# Design review: an antibody Fv against a LamG domain-containing protein

Target, a LamG domain-containing protein (possibly a single domain of it): MEFWVKKDKIQWNDGLIEVLVNLTSKNKNGSIFIVKDSDNKLKFFHVLLGKGRTNVELDVSDLSSSETHHIAATWSVSKKETALYIDGGKKIAKSKIKY

Starting Fv, numbered sequentially along each chain: VH: QVQLVQSGAEVKKPGASVKVSCKASGYNFSRSDVSWVRQAPGQGLEWMGVIKSDGSTNYAQKLQGRVTMTTDTSTSTAYMELRSLRSDDTAVYYCARDSRTALDVWGQGTTVTVSS VL: DIQMTQSPSSLSASVGDRVTITCRASEDIRYRLSWYQQKPGKAPKLLIYAAFPSHTGVPSRFSGSGSGTDFTLTISSLQPEDFATYYCQQNNKGITFGQGTKLEIK

Computed backbone of the complex, before any changes:
Amino acid sequence: MEFWVKKDKIQWNDGLIEVLVNLTSKNKNGSIFIVKDSDNKLKFFHVLLGKGRTNVELDVSDLSSSETHHIAATWSVSKKETALYIDGGKKIAKSKIKY
Amino acid sequence: QVQLVQSGAEVKKPGASVKVSCKASGYNFSRSDVSWVRQAPGQGLEWMGVIKSDGSTNYAQKLQGRVTMTTDTSTSTAYMELRSLRSDDTAVYYCARDSRTALDVWGQGTTVTVSS
Amino acid sequence: DIQMTQSPSSLSASVGDRVTITCRASEDIRYRLSWYQQKPGKAPKLLIYAAFPSHTGVPSRFSGSGSGTDFTLTISSLQPEDFATYYCQQNNKGITFGQGTKLEIK
């Protein structure tokens, strides 16, 4: 999945929690979150009901709030990998799925 | 580093007022809201209201007309004033940084005792 | 006002047990639920926000689940330091806390 955060919509270094994306399936079996946490990291959470959850994170405290940024998040059961990309891969984090 | 430090304990008589201060440090005070929460002895948490970064307020219905919340951005300090005190206002009063998602930083609490 | 009802009001458990605490909202609050831990004489501490994400520094044994009206906090392997009272809190419309769940360690 991917989206743009337009300039001046968020302060990346203010230590405040912001929920950028929450998508929950119709049957409520799965949810995804993309959040800026109080540690000024962008975190991608993937949650399956009854199975578990996984996350990947990037430090975003240095992103300019006056610029538009591109966020991409990927999740693959077959590759057992979650990933988070900022600005076409200028920042990348990957994590192994553990459920 | 992010911290909320509250004013000291208060003892008041019924009918009086109390004003509790909450000084913030380590973050941009002007961009966050402040919620106030109280807890009577042996009881649960009770939300009192919020003062938002734009100066607007939203108070718990139970306290409408008795509570005033203000901020002073030049000192990074929030204030909660509770008027017409009663014995059942005896509680610990907390301030908390309200990120509009959660109350993620809490002050140490201020004990207010209302007794005749 | 949105009413938040926790269950149970208290429980006792042994170190190593899996503990589940539930919270029910009187109307749909989507994901707008937080969990707090409070030890005697201390301010509450944020554990979980937005139903699932863990706050920074919270041990991985704490997890949140649910959406809509029914939410749970799970401690997968209870530790001695987990003796506390736990509160849920909604912020979908104003703020309302549950009445609390007191967890006692045997």

Nothing here has been measured: all structures and effects on binding are computed predictions.

## The light-chain loops around target Phe33

Light-chain S54T is predicted to be beneficial and is carried forward. In CDR-L2, serine grazes target Asp37 and Arg53, while threonine grazes Asp37 and Phe45. Light-chain Ala50 also comes to rest against target Phe33, so the branched side chain may help by settling the loop.

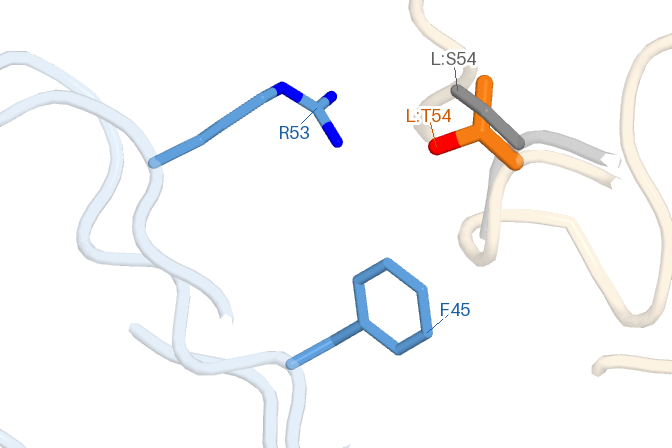
Light-chain S54T near target Phe45 and Arg53, with the old side chain gray, the new one orange and target residues blue. Each close-up shows one of several predicted models, with close polar atoms joined by dashes; only those that persist from model to model count as bonds in the text.

Light-chain Y31T scores above the parent sequence, the best design so far, and is kept. The CDR-L1 tyrosine lies against target Val19, Asn22 and Phe33, whereas threonine hydrogen-bonds to Asn22. Elsewhere, light-chain Ser67 gains a backbone hydrogen bond to target Lys28, and heavy-chain Ser99 eases off target Ile17. A small hydroxyl-bearing residue may suit the Asn22 amide better than a bulky ring does.

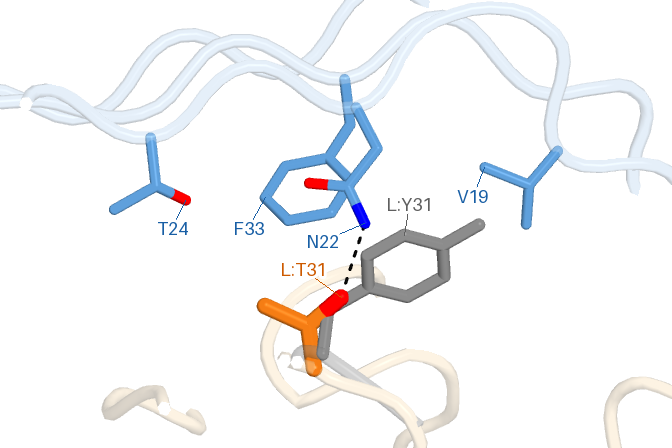
Light-chain Y31T with target Val19, Asn22, Thr24 and Phe33.

## CDR-H3 and the light-chain contact surface

Heavy-chain S99Q is expected to reduce affinity sharply and is dropped. This CDR-H3 serine only brushes target Ile17. Glutamine hydrogen-bonds to the backbone of target Gly15 and Ile17 and presses against Leu16 and Ile17. However, heavy-chain Arg31, Ser32 and Thr101 lose their packing against target Gln11, Leu16 and Ile17, respectively. The longer side chain seems to make its contacts at its neighbours' expense.

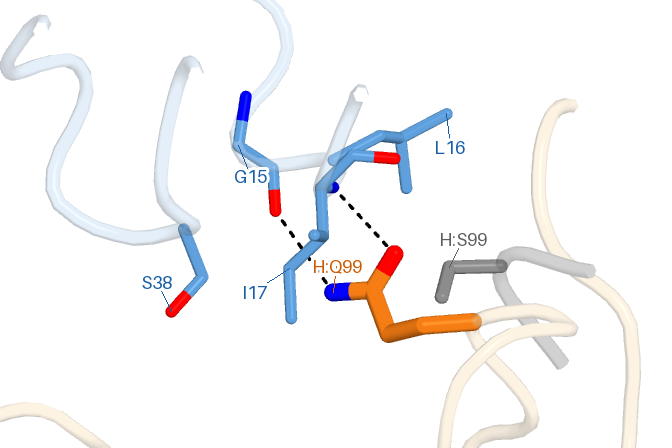
Heavy-chain S99Q with target Gly15, Leu16, Ile17 and Ser38.

Heavy-chain S99N with light-chain F52Y/H55L scores far below the parent sequence, which stands. Asn99 rests on target Ile17, and Tyr52 keeps target Phe33 while exchanging Val47 for Ser31. Leu55 cannot reproduce the histidine's hydrogen bond to target Ser38. Light-chain Thr56 gains a hydrogen bond to target Lys43, but the light chain loses backbone hydrogen bonds to target Asp37, Arg53 and Lys28. These polar losses may explain the result, though no mutation can be singled out.

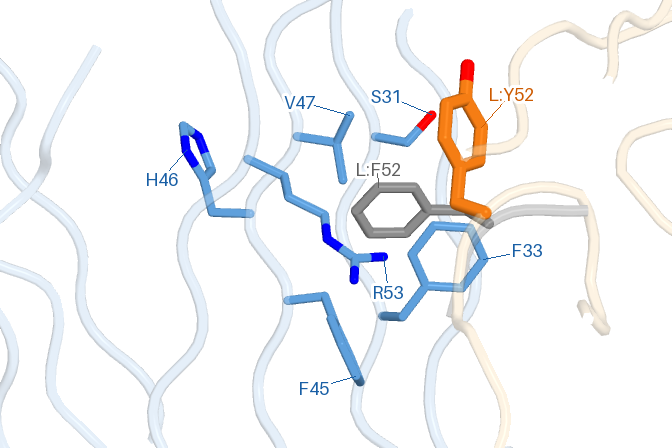
Light-chain F52Y with target Ser31, Phe33, Phe45 and Val47.

Light-chain T31V/Y49D/T56V is predicted to be strongly deleterious and is discarded. The candidate has no reliable bound position, so only the old contacts offer clues. Thr31 hydrogen-bonds to target Asn22 and Thr56 to target Asp39, and valine lacks their hydroxyl. Framework Tyr49 covers target Ile17, Val35 and Asp37, where aspartate would probably sacrifice packing and bring like charges together.

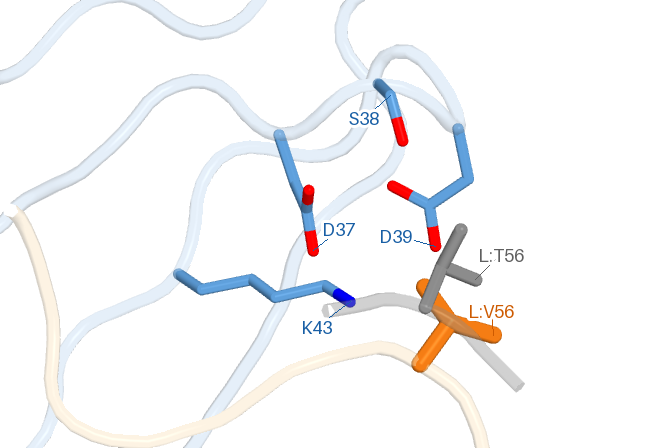
Light-chain T56V with target Asp37, Ser38, Asp39 and Lys43.

On its own, light-chain H55I scores far below the parent sequence, so histidine stays. Isoleucine gives up the hydrogen bond to target Ser38 and merely skims Ile17, Asp37 and Ser38. Backbone hydrogen bonds from light-chain Thr56 to target Asp37 and light-chain Gly64 to target Arg53 also disappear, as in the Leu55 candidate. This suggests that His55 helps align the light chain against the target's polar loop.

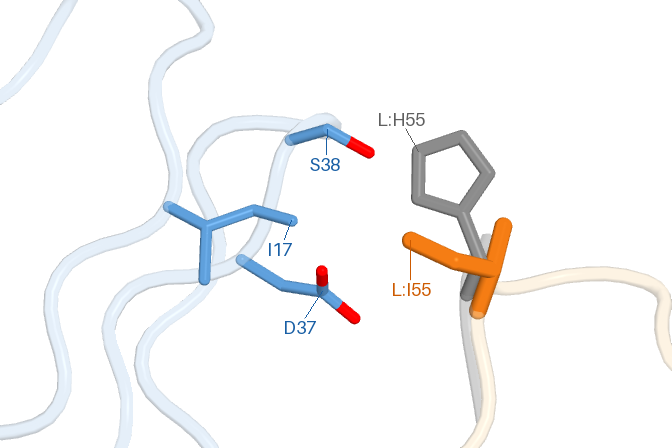
Light-chain H55I with target Ile17, Asp37 and Ser38.

Light-chain Y49A/P53Y/T54R is expected to reduce affinity greatly and is set aside. Its placement on the target is uncertain. Alanine removes the ring covering target Ile17, Val35 and Asp37, tyrosine replaces a rigid proline seated on target Phe33 and Phe45, and arginine adds bulk and charge where threonine makes only glancing contact. Any of these could disturb the fit.

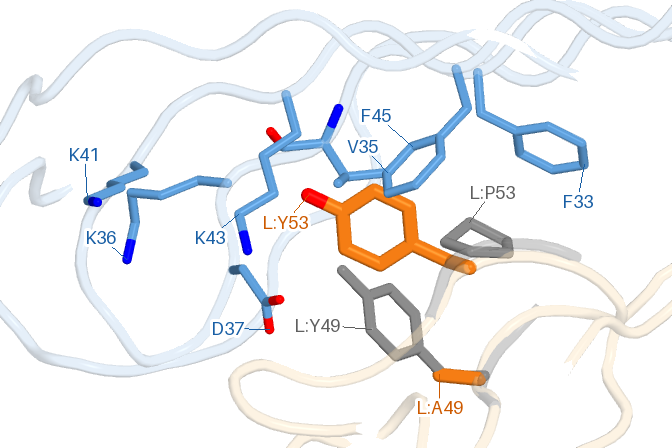
Light-chain Y49A/P53Y laid onto the parent sequence's pose, with target Phe33, Val35, Asp37 and Phe45.

Combining heavy-chain S99Q with light-chain T31N/F52A is predicted to be highly deleterious, and none is kept. No dependable complex emerges. Alanine strips away the ring contacting target Phe33 and Val47, and asparagine changes the hydrogen-bond partner of target Asn22. Since S99Q is already damaging alone, the cost of the light-chain mutations is unknown.

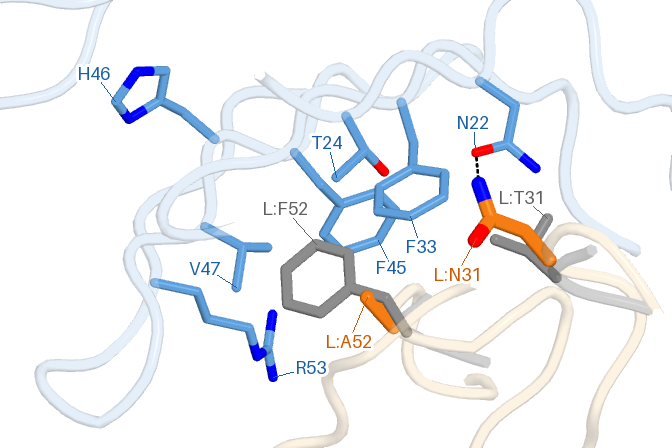
Light-chain T31N/F52A with target Asn22, Phe33, Phe45 and Val47.

Light-chain Y49E/P53H/T54S scores far below the parent sequence and is rejected. Its new contacts cannot be assigned with confidence. Glutamate would put negative charge near target Asp37, histidine replaces the proline lying on target Phe33 and Phe45, and serine undoes the earlier gain. Lost hydrophobic packing is a plausible cause.

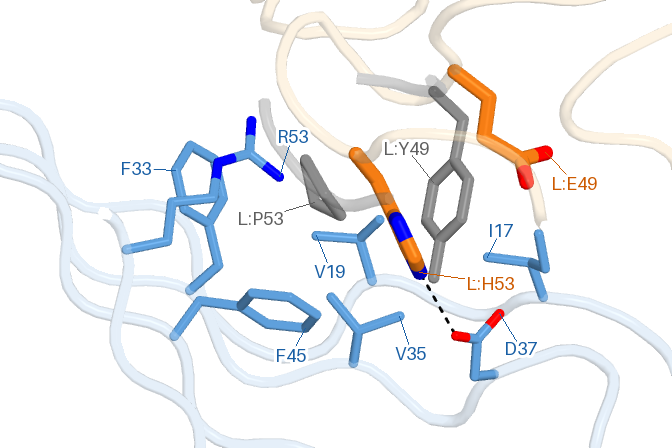
Light-chain Y49E/P53H with target Ile17, Phe33, Val35, Asp37 and Phe45.

## CDR-L2 and the heavy-chain contacts around target Leu16

Light-chain F52M is expected to enhance affinity and joins the parent sequence. Methionine preserves the phenylalanine's contacts with target Phe33 and Val47 and also reaches target Ser31. This patch apparently needs no aromatic partner, and a slimmer hydrophobic side chain may fit its strands more comfortably.

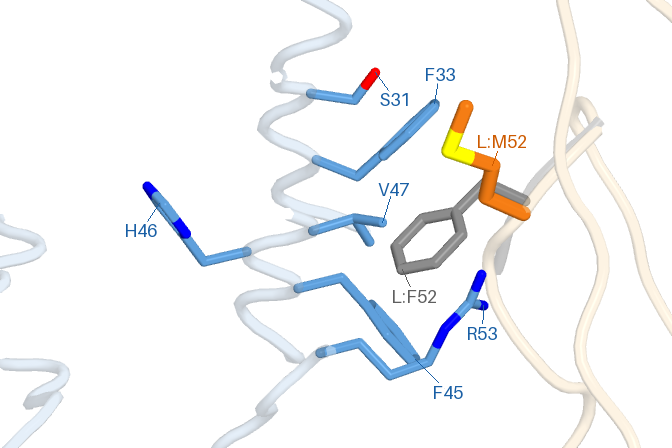
Light-chain F52M with target Ser31, Phe33, Phe45 and Val47.

Heavy-chain R31G/S99G with light-chain T54G is predicted to be strongly deleterious and goes no further. In CDR-H1, Arg31 lies against target Gln11 and forms a salt bridge with Asp14, while glycine only brushes Leu16. The other glycines make faint contacts, like the residues they replace. Heavy-chain Asp104 stops packing against target Ile17 and light-chain Ser63 against target Arg53, although light-chain Phe62 gains a backbone hydrogen bond to that arginine. The missing salt bridge and looser loops may both contribute.

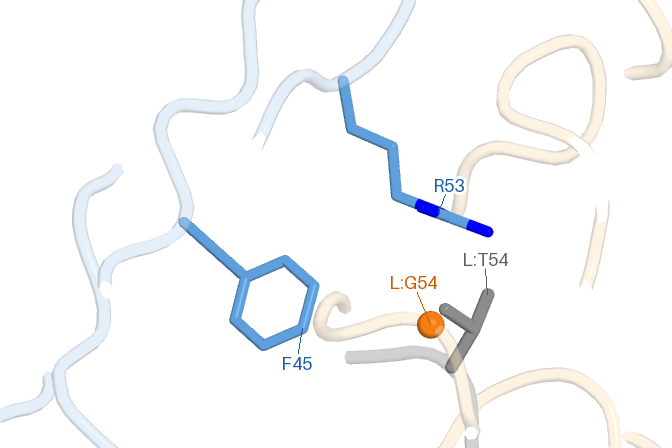
Light-chain T54G with target Phe45 and Arg53.

Heavy-chain S99Q, now in the light-chain Met52 background, scores far below the parent sequence and is again dropped. Glutamine once more replaces serine's light touch with hydrogen bonds to the backbone of target Gly15 and Ile17. Light-chain Tyr49 adds a hydrogen bond to target Asp37, yet heavy-chain Ser32 and Asp104 lose their packing against target Leu16 and Ile17, respectively. Extra hydrogen bonds apparently do not repay the disturbance.

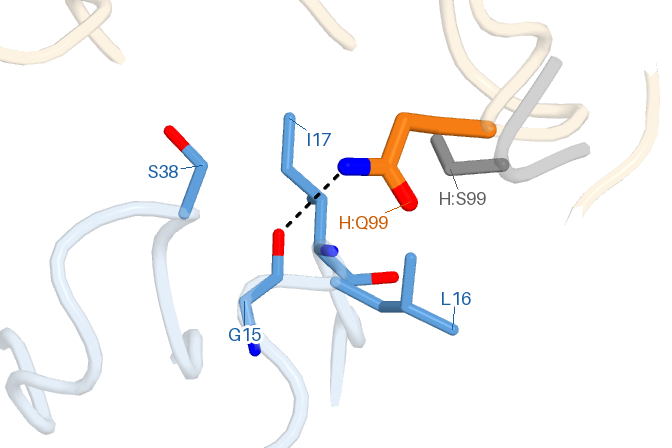
Heavy-chain S99Q beside target Gly15, Leu16, Ile17 and Ser38.

For heavy-chain S99L with light-chain M52A/T54S, affinity is expected to fall steeply, leaving the parent sequence unchanged. The modelled binding mode is too uncertain to interpret. Alanine probably cannot match methionine's reach across target Ser31, Phe33 and Val47, leucine may crowd target Ile17, and serine reverses a favorable mutation.

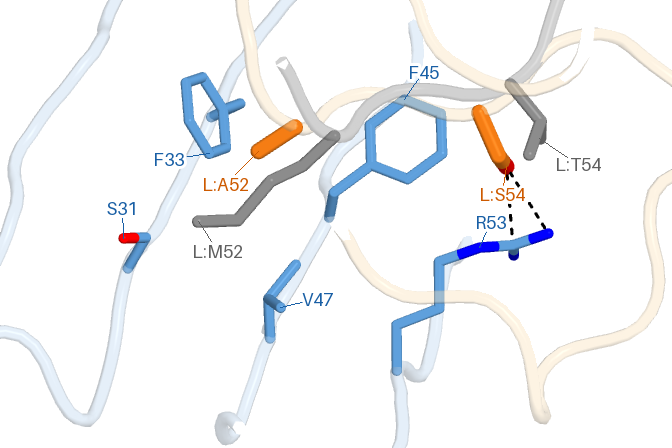
Light-chain M52A/T54S with target Ser31, Phe33, Phe45, Val47 and Arg53.

## The CDR3 loops and their surroundings

Light-chain I95P is predicted to be neutral and is not adopted. Neither residue at this CDR-L3 position makes lasting contact with the target, which is consistent with the lack of a clear effect.

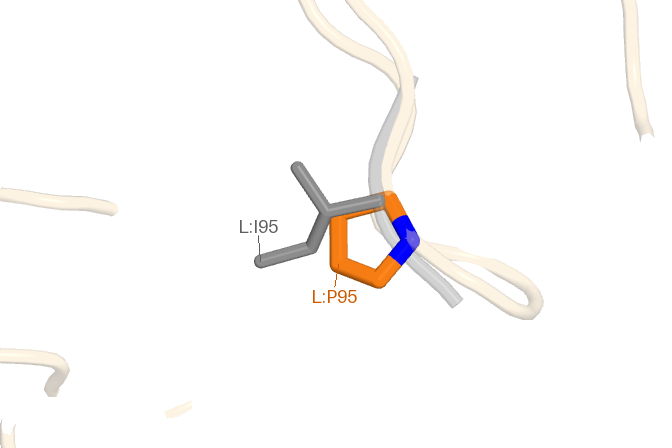
Light-chain I95P, with no target residue near enough to draw.

Heavy-chain S99R scores far below the parent sequence, and serine remains. The candidate cannot be placed reliably on the target. Given the glutamine results, a long, charged side chain is probably hard to accommodate where serine just reaches the hydrophobic target Ile17.

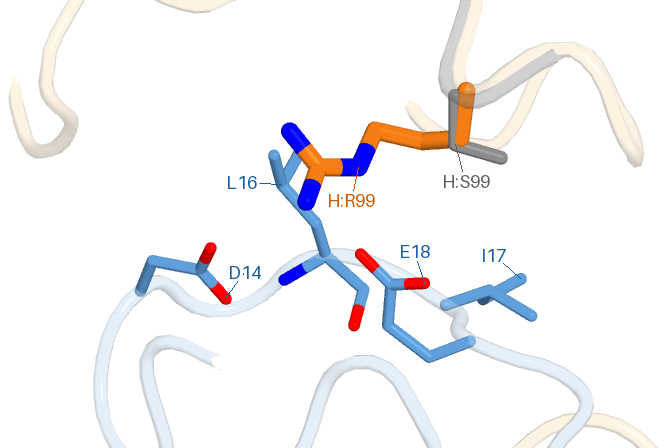
Heavy-chain S99R laid onto the parent sequence's pose, with target Asp14, Leu16, Ile17 and Glu18.

Heavy-chain N28D/T101V with light-chain M52V is expected to enhance affinity, and all three mutations are kept. Heavy-chain position 28 has no persistent target contact before or after. Val101 swaps threonine's hydroxyl for a methyl, retaining target Ile17 and adding Val19, a plausible match for these hydrophobic residues. Val52 keeps target Phe33 but gives up Ser31 and Val47, while light-chain Thr31 and Pro53 gain packing against target Asn22 and Val35, respectively. The benefit cannot be assigned to any one mutation.

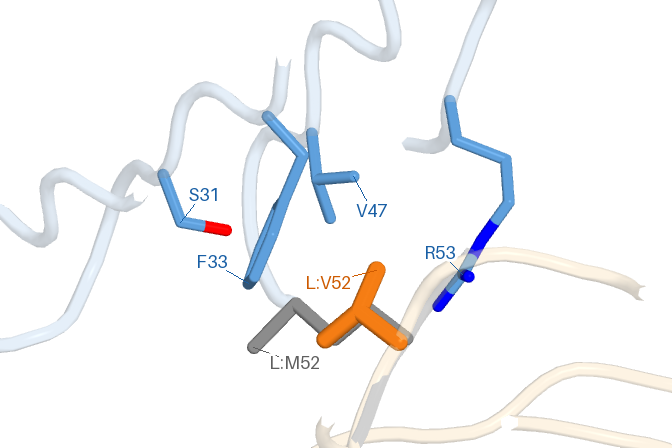
Light-chain M52V with target Ser31, Phe33, Val47 and Arg53.

## The interface as a whole

The best design carries heavy-chain N28D/T101V and light-chain Y31T/F52V/S54T. It scores far above the starting Fv, and its interface is predicted with confidence.

Its sequence: VH: QVQLVQSGAEVKKPGASVKVSCKASGYDFSRSDVSWVRQAPGQGLEWMGVIKSDGSTNYAQKLQGRVTMTTDTSTSTAYMELRSLRSDDTAVYYCARDSRVALDVWGQGTTVTVSS VL: DIQMTQSPSSLSASVGDRVTITCRASEDIRTRLSWYQQKPGKAPKLLIYAAVPTHTGVPSRFSGSGSGTDFTLTISSLQPEDFATYYCQQNNKGITFGQGTKLEIK

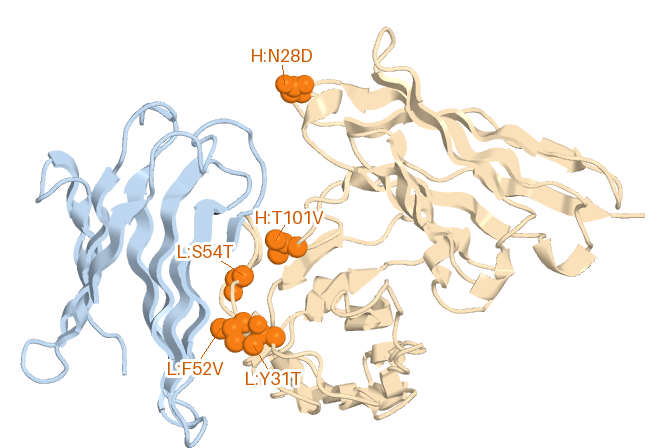
The final complex, with the target pale blue, the binder pale orange and side chains that differ from the start as orange spheres.

On the light chain, the predictions favor hydrophobic cover for target Ile17, Phe33, Val35 and Phe45. This comes from Tyr49, Pro53 and a moderately sized nonpolar residue at position 52, such as methionine or valine. Around it, they favor light-chain hydrogen-bond partners: Thr31 for target Asn22, His55 for target Ser38, and Thr56 for target Asp37 and Asp39. Threonine is also preferred to serine at light-chain position 54, and framework Ser63 and Gly64 meet target Arg53.

On the heavy chain, the favored design pairs Arg31 with target Asp14, Ser32 and Arg97 with the target's Gly15–Leu16 loop, and Val101 with target Ile17 and Val19.

The predictions argue most clearly against glutamine or arginine at heavy-chain position 99, where no candidate replacing serine does well, and against isoleucine at light-chain position 55. They also discourage replacing heavy-chain Arg31 or light-chain Tyr49, Pro53 or Thr56, and trimming light-chain position 52 to alanine, though that evidence comes only from combined mutations.